Q: The target is a DUF3216 domain-containing protein from Thermococci.

Target sequence: MEVVEEIKKLCHELGEEDVVKRIDSFVALNEELESKKGREFIEASIYGFLEGVLITLKGKISDSQQKVKVEELLNEVRYKRKELDARFKKP

Starting antibody Fv: VH: QVQLKESGPGLVAPSQSLSITCTVSGFSLTLYSVHWVRQPPGKGLEWLGVIWSSGTTTYNSALMSRLSINRDNSKSQVFLKLNSLQTDDTAIYYCARFTFTDDEYEEYWGQGTLVTVSA VL: DIQMTQSPASLSASVGETVTITCRASENIDNELAWYQHKQGKSPQLLVYNAANLAEGVPSRFSGSGSGTQFSLKINSLQPEDFGSYYCQHYWRLPFTFGGGTKLEIK

Modelled complex:
């Protein structure tokens, strides 16, 4: 998931090393669950987590380019999550 | 000032591939996503896909087997490739930047390029 | 995919009249709906976003309304420059989809 690497890169730029560790741990935990839950379920879980991370980072950013970057990453994550959520939406 | 401009082949034969270049200025492809939309003659608009600022892509599922979107950030170019062309792929092709932030809703469209798929 | 049903497909009206174009989404899209004016030979021009917010530079005779699945674009006191096609589009999720369009012609 290339979006994870972009978010971690932004975290490093902001000095948010504890957040990088949380991302790595959450992704690793979900990757271990793929055989039980399926790929789409774990990706929806990861995108939901990343959305929360990005909302929190947005509140800490004052730089205009970093603000654009976090907004664009948040858009990507939200759309990808909405697509997966629509697939889980069943009668 | 934000600008996008499409450059395409004009006429292409069926079964061949379409390549269109979108050249952007006034913004960085590493900060903003670029979308592709087409309009067949006499028909409505159809969203084709997006290349995200992260470099990942999302495609319209109706076309995803034939469609690829790539970019060259240093040249400020986004590339659309559509394989296995049929006559119903004839359309005006647009690239666009959609800005959907909490504070802004802005859209920038290229002028469009007509591609005709004909024997 | 979310289907956008737009009506009418064509509309004839005189200058000075008020017209209304409607759009129905097959699913709840909250207020994430835009209206565009599309004149032949031009790129689409944004009129309304978030269902009811006028885009910058758009005359106040345009107004949007609705939420959920039912939306309308209203043009008061129609002007000669308002001829062309109008489209609704949702941006609730991908793929973005557009209404079939409304061709507005002068009577």
């Amino acid at each position: 998931m290339e979006v994870v690497e972009e978010i971690k890169k932004l975290c490093h730029e902001l000095g948010e090393e504890d957040v990088v560790k949380r991302i790595d741990s959450f992704v690793a935990l979900n990757e271990e669950l793929e055989s039980k839950k399926g790929r789409e379920f774990i990706e929806a879980s990861i995108y939901g987590f990343l959305e929360g991370v990005l909302i929190t980072l947005k509140g800490k950013i004052s730089d205009s380019q970093q603000k654009v970057k976090v907004e664009e990453l948040l858009n990507e994550v939200r759309y990808k999550r909405k697509e997966l959520d629509a697939r889980f939406k069943k009668p | 000032q934000v600008q996008l401009k499409e450059s395409g082949p004009g006429l292409v034969a069926p079964s061949q591939s379409l390549s269109i270049t979108c050249t952007v200025s006034g913004f960085s492809l590493t900060l903003y996503s670029v979308h592709w939309v087409r309009q067949p003659p006499g028909k409505g608009l159809e969203w084709l896909g997006v290349i995200w600022s992260s470099g990942t892509t999302t495609y319209n599922s109706a076309l995803m087997s034939r469609l690829s979107i790539n970019r060259d950030n240093s040249k400020s170019q986004v590339f659309l490739k559509l394989n296995s062309l049929q006559t119903d792929d004839t359309a005006i092709y647009y690239c666009a930047r959609f800005t959907f932030t909490d504070d802004e809703y802005e859209e920038y469209w290229g002028q469009g390029t007509l591609v005709t798929v004909s024997a | 995919d979310i289907q956008m049903t737009q009506s009418p497909a064509s509309l004839s009206a005189s200058v000075g009249e008020t017209v209304t174009i409607t759009c129905r989404a097959s699913e709840n899209i909250d207020n994430e709906l835009a209206w565009y004016q599309h004149k032949q030979g031009k790129s689409p021009q944004l009129l309304v976003y978030n269902a009811a917010n006028l885009a910058e530079g758009v005359p106040s005779r345009f107004s949007g309304s609705g939420s959920g699945t039912q939306f309308s674009l209203k043009i008061n006191s129609l002007q000669p420059e308002d001829f062309g096609s109008y489209y609704c589009q949702h941006y609730w999720r991908l793929p973005f989809t557009f209404g079939g369009g409304t061709k507005l012609e002068i009577k």

A: All structures and binding effects here are predictions rather than measurements, and may be mistaken.

Q: With each chain numbered sequentially, what does heavy Thr56 to Ser do?

A: This CDR-H2 threonine touches target Glu2 and hydrogen-bonds to Glu76 and Lys80. Predicted binding is stronger with serine, which joins the running best. Both bonds survive, and heavy Ser54 takes over the Glu2 contact. The hydroxyl seems to be the useful part, and the methyl dispensable.

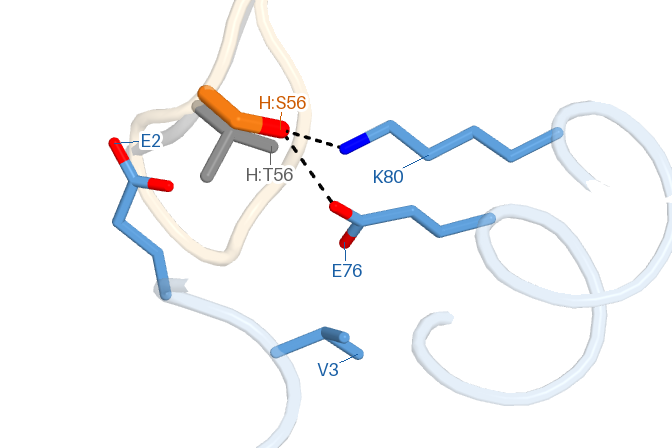
Heavy Thr56 to Ser, with the old side chain gray, the new one orange, and target Glu2, Val3, Glu76 and Lys80 blue. In every panel, a dashed line is a polar contact in that particular model; the description keeps to bonds found in a majority of the models.

Q: What about heavy Leu31 to Ile, Trp52 to Leu and Phe100 to Lys?

A: Leu31 in CDR-H1 contacts target Gln65 and Lys69, Trp52 in CDR-H2 meets Glu76 and Tyr79, and Phe100 in CDR-H3 meets Asn75 and Tyr79. The design is predicted to bind far worse. Ile31 trades Lys69 for target Val68, Leu52 loses Tyr79, and Lys100 approaches target Lys82. Losing the broad tryptophan ring may hurt, though no edit is isolated.

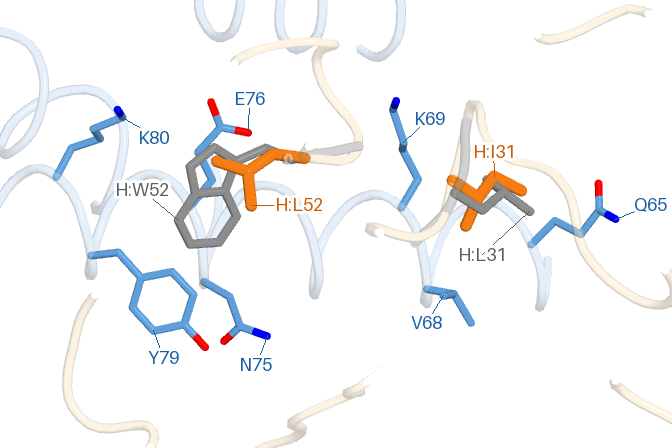
Heavy Leu31 to Ile and Trp52 to Leu, with target Gln65, Val68, Glu76 and Tyr79.

Q: And heavy Ser33 to Lys, Ser53 to Gly and Ser54 to Arg?

A: Ser33 hydrogen-bonds to target Glu72, Ser53 grazes that area, and Ser54 touches Glu2 and bonds to Glu76. This trial scores far below the running best. Lys33 and Arg54 form salt bridges with those glutamates, but Gly53 has no lasting contact and heavy Ser56 loses target Lys80. Long side chains may fit poorly despite their complementary charge.

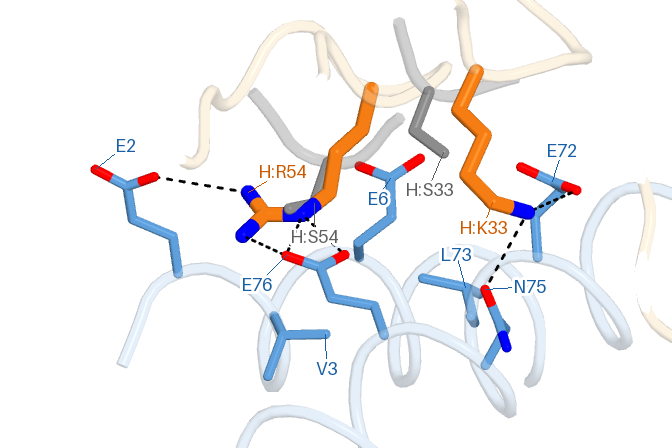
Heavy Ser54 to Arg and Ser33 to Lys, with target Glu2, Glu72 and Glu76.

Q: How do heavy Ser53 to Lys, light Tyr91 to Arg and light Phe96 to Leu fare?

A: Ser53 skims target Lys69, Glu72 and Leu73. In CDR-L3, the Tyr91 backbone bonds to target Tyr79, which Phe96 also touches. The combination underperforms in silico. The Tyr79 contacts persist and Lys53 pairs with target Glu6, but heavy Ser33 loses a hydrogen bond to Glu72. The new charges may not repay the cost of shedding water.

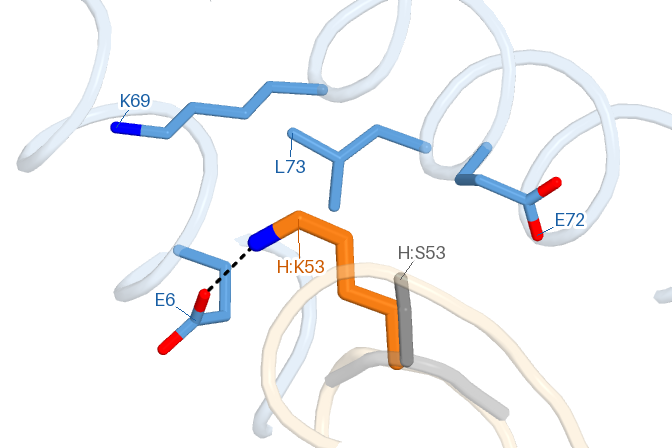
Heavy Ser53 to Lys, with target Glu6, Lys69, Glu72 and Leu73.

Q: What happens with heavy Ser33 to Ala, Ser54 to Thr and Phe100 to Lys?

A: Ser33 bonds to target Glu72, Ser54 meets Glu2 and Glu76, and Phe100 lies against Asn75 and Tyr79. The set is predicted to strengthen binding and is carried forward. Thr54 keeps the Glu76 hydrogen bond and nestles against target Glu2, Val3 and Glu6. Ala33 gives up its bonds, while Lys100 keeps a backbone bond to Asn75 but sits near target Lys82, which loses its salt bridge to light Glu32. Threonine's added packing may outweigh these losses, but the credit belongs to the set.

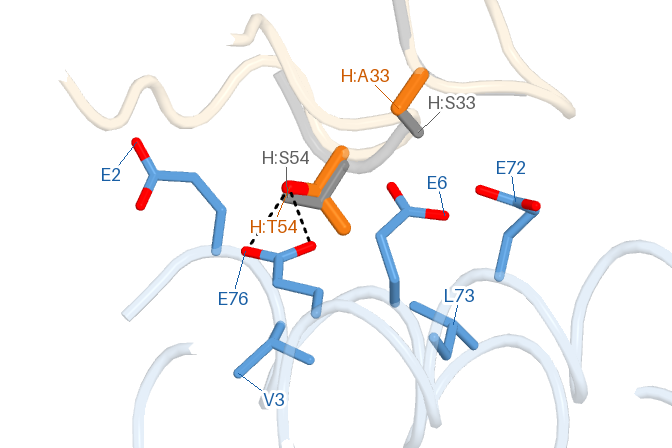
Heavy Ser54 to Thr and Ser33 to Ala, with target Glu2, Val3, Glu6, Glu72 and Glu76.

Q: What does light Phe96 to Leu do alone?

A: The ring rests against target Tyr79. Predicted binding is about the same, so the running best stays. Leucine hardly reaches Tyr79, suggesting that this contact contributes little.

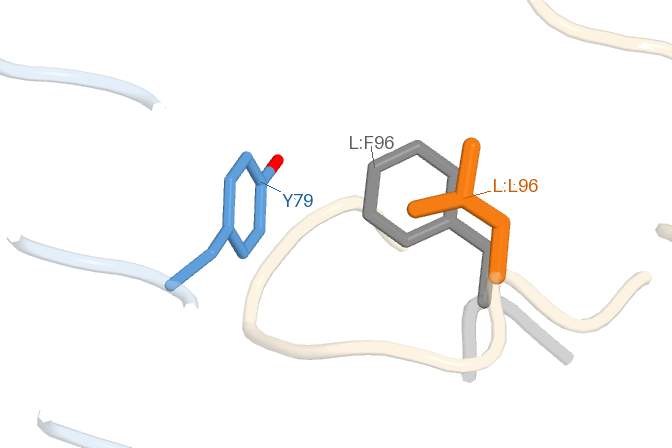
Light Phe96 to Leu, with target Tyr79.

Q: And heavy Leu31 to Ile alone?

A: Leu31 touches target Gln65 and Lys69. The edit scores level with the running best and is not kept. Isoleucine exchanges Lys69 for target Val68, apparently an even trade.

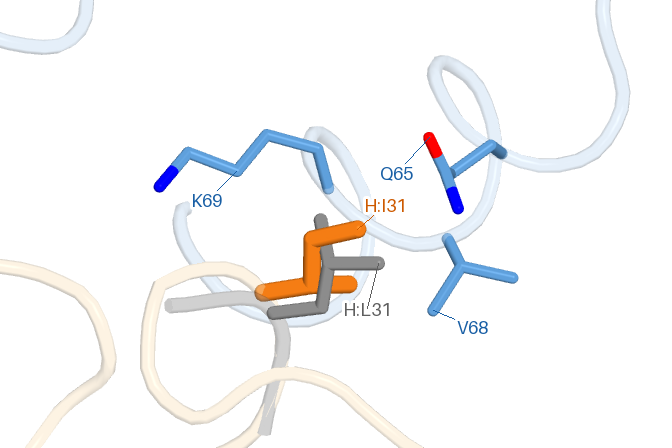
Heavy Leu31 to Ile, with target Gln65, Val68 and Lys69.

Q: What about heavy Trp52 to Leu, heavy Thr101 to Met and light Arg93 to Leu?

A: Trp52 spans target Asn75, Glu76 and Tyr79, Thr101 meets Glu71, and Arg93 lies along Lys82 and Ala86. Predicted binding is much weaker. Leu52 retains only Glu76, Met101 moves to target Val68, and Leu93 swaps Ala86 for target Arg78. Heavy Ser56 also loses target Lys80, so the tryptophan may help position its loop.

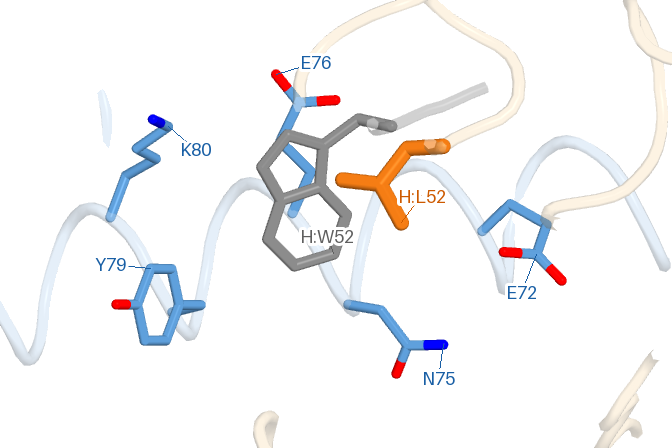
Heavy Trp52 to Leu, with target Asn75, Glu76, Tyr79 and Lys80.

Q: Suppose heavy Trp52 to Leu comes with heavy Thr58 to Ser and light Arg93 to Gln?

A: Trp52 and Arg93 start with those same contacts, and Thr58 brushes target Lys80 and Glu83. The design underperforms by a wide margin in silico. The antibody shifts on the target, Leu52 again holds only Glu76, and Gln93 scarcely reaches Lys82. Ser58 gains a hydrogen bond to target Tyr79, which probably cannot replace the lost ring.

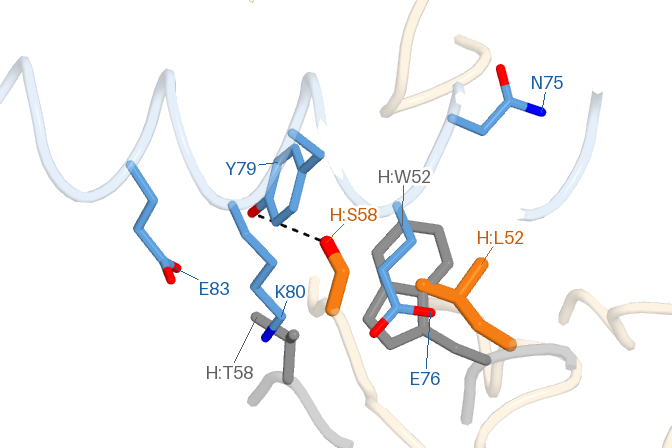
Heavy Trp52 to Leu and Thr58 to Ser, with target Asn75, Glu76, Tyr79 and Glu83.

Q: How about heavy Ser53 to Tyr, light Tyr91 to Ile and light Arg93 to Tyr?

A: Ser53 grazes target Glu72, the Tyr91 backbone bonds to Tyr79, and Arg93 meets Lys82 and Ala86. These edits are predicted to weaken binding greatly. Both light positions keep their contacts, and Tyr53 lies against target Glu6, Lys69, Glu72 and Leu73. The contacts do not explain the drop.

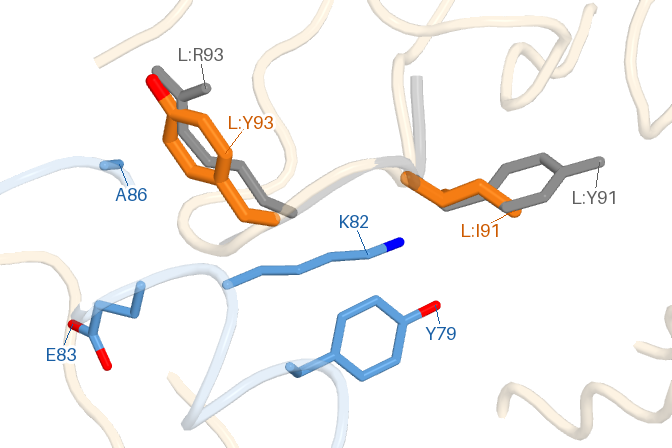
Light Arg93 to Tyr and Tyr91 to Ile, with target Tyr79, Lys82 and Ala86.

Q: And heavy Ser53 to Gln, Ser56 to Lys and Thr58 to Ile?

A: Ser56 hydrogen-bonds to target Lys80, while the others make only glancing contact. The trial scores far below the running best. Gln53 reaches target Glu72 and Leu73, but Lys56 loses the bond and Ile58 finds no stable partner. Replacing a hydroxyl with a positive charge near Lys80 is a plausible cause.

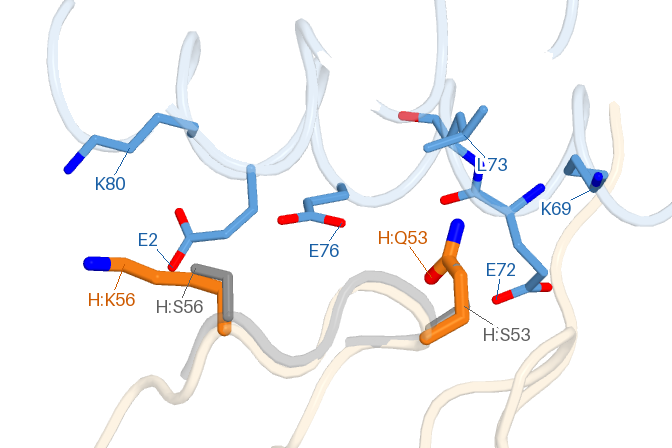
Heavy Ser53 to Gln and Ser56 to Lys, with target Glu72, Leu73, Glu76 and Lys80.

Q: What does heavy Thr54 to Lys do?

A: Thr54 sits against target Glu2, Val3 and Glu6 and bonds to Glu76. The variant is predicted to bind much worse. Lysine forms a salt bridge with Glu76 but comes close to target Lys80, which loses its bond to heavy Ser56. Repulsion and that lost bond probably outweigh the attraction to this acidic patch.

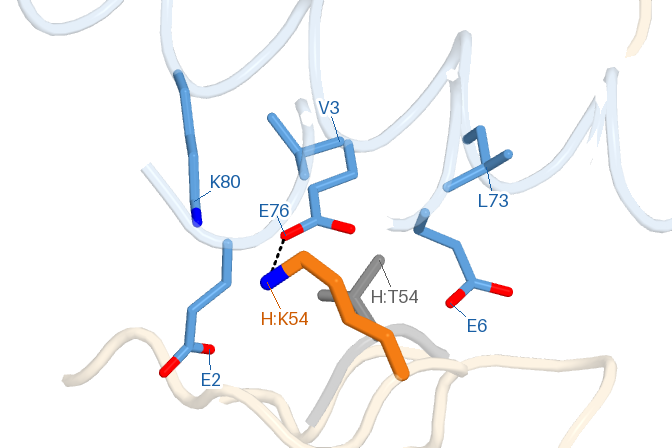
Heavy Thr54 to Lys, with target Glu2, Val3, Glu6, Glu76 and Lys80.

Q: What comes of heavy Ser56 to Phe, heavy Thr58 to Ile and light Arg93 to Lys?

A: Ser56 bonds to target Lys80, Thr58 skims Lys80 and Glu83, and Arg93 touches Lys82 and Ala86. Predicted binding is weaker. Phe56 and Ile58 make little or no contact, and Lys93 keeps only Lys82. The missing hydroxyl at heavy 56 may again contribute.

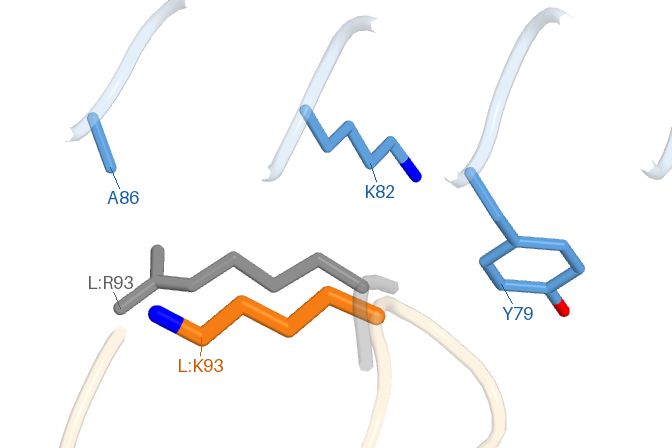
Light Arg93 to Lys, with target Tyr79, Lys82 and Ala86.

Q: What about heavy Tyr32 to Ile, heavy Asp102 to Asn and light Phe96 to Glu?

A: Tyr32 contacts target Val68 and Glu72, Asp102 forms a salt bridge with Lys58 near Glu71, and Phe96 meets Tyr79. The set underperforms in silico. Ile32 keeps its contacts, Asn102 loses the bridge, and Glu96 hydrogen-bonds to Tyr79. Either the lost charge pair or a partly buried glutamate could be responsible.

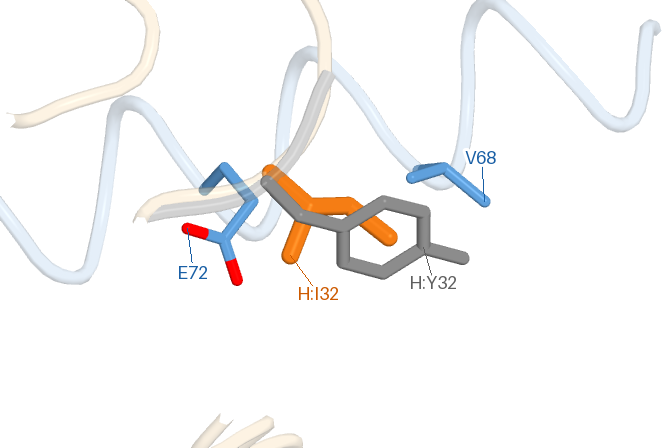
Heavy Tyr32 to Ile, with target Val68 and Glu72.

Q: How does heavy Leu31 to Phe compare?

A: Leucine meets target Gln65 and Lys69. Predicted binding is essentially unchanged, and the running best stands. The ring also reaches target Val68, seemingly to little benefit.

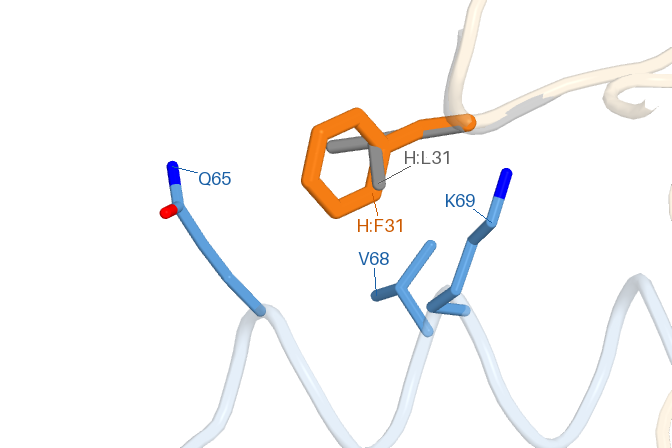
Heavy Leu31 to Phe, with target Gln65, Val68 and Lys69.

Q: And heavy Leu31 to Glu?

A: From the same contacts with target Gln65 and Lys69, this edit scores about even and is not kept. Glutamate only grazes the surface, so packing here appears to matter little.

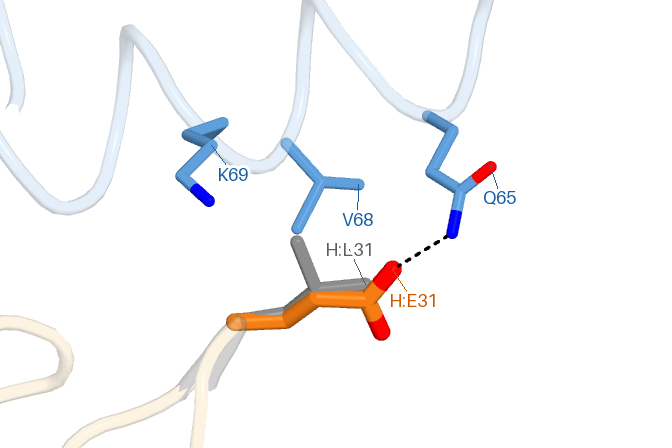
Heavy Leu31 to Glu, with target Gln65, Val68 and Lys69.

Q: What does light Arg93 to Met do?

A: Arginine lies along target Lys82 and Ala86. The variant is predicted to bind about equally well, and arginine stays. Methionine touches only Lys82, suggesting that neither the charge nor the Ala86 contact is essential.

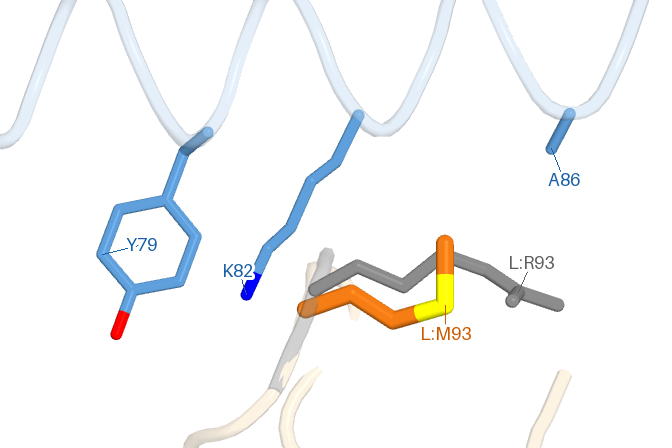
Light Arg93 to Met, with target Tyr79, Lys82 and Ala86.

Q: Which design is best overall?

A: The one with heavy Ser33 to Ala, Ser54 to Thr, Thr56 to Ser and Phe100 to Lys. It is predicted to bind better than the start, with a confidently modelled interface.

Final design: VH: QVQLKESGPGLVAPSQSLSITCTVSGFSLTLYAVHWVRQPPGKGLEWLGVIWSTGSTTYNSALMSRLSINRDNSKSQVFLKLNSLQTDDTAIYYCARFTKTDDEYEEYWGQGTLVTVSA VL: DIQMTQSPASLSASVGETVTITCRASENIDNELAWYQHKQGKSPQLLVYNAANLAEGVPSRFSGSGSGTQFSLKINSLQPEDFGSYYCQHYWRLPFTFGGGTKLEIK

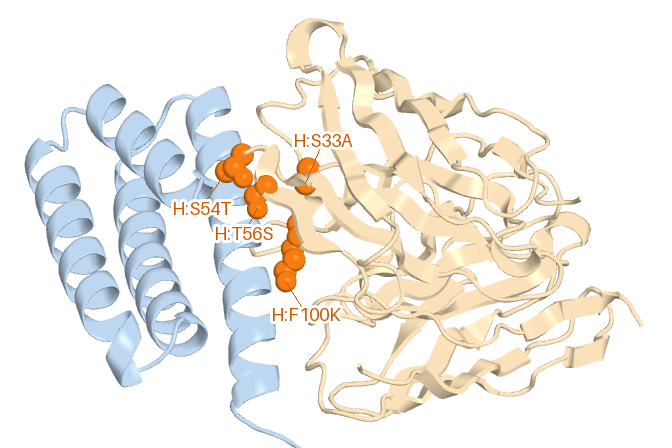
The whole final complex, with the target pale blue, the binder pale orange and side chains that differ from the start as orange spheres.

Q: What does this target want from a binder?

A: The predictions favor small hydroxyl side chains in CDR-H2: threonine at heavy 54, against target Glu2, Val3, Glu6 and Glu76, and serine at heavy 56, bonding to Lys80. They also favor heavy Trp52 across target Asn75, Glu76 and Tyr79. Every design with leucine there scores far lower, though always alongside other edits.

Backbone bonds from heavy 100 and light 91 and 92 hold target Asn75, Tyr79 and Lys82, and the bridge from heavy Asp102 to target Lys58 may be worth keeping. Heavy 31 tolerates varied side chains, light 93 accepts methionine, and light 96 accepts leucine.

The predictions disfavor lysine at heavy 54 and, from combined edits only, arginine there or large residues at heavy 53 and 56. On this glutamate-rich surface, they favor a compact fit over long positive side chains that add salt bridges.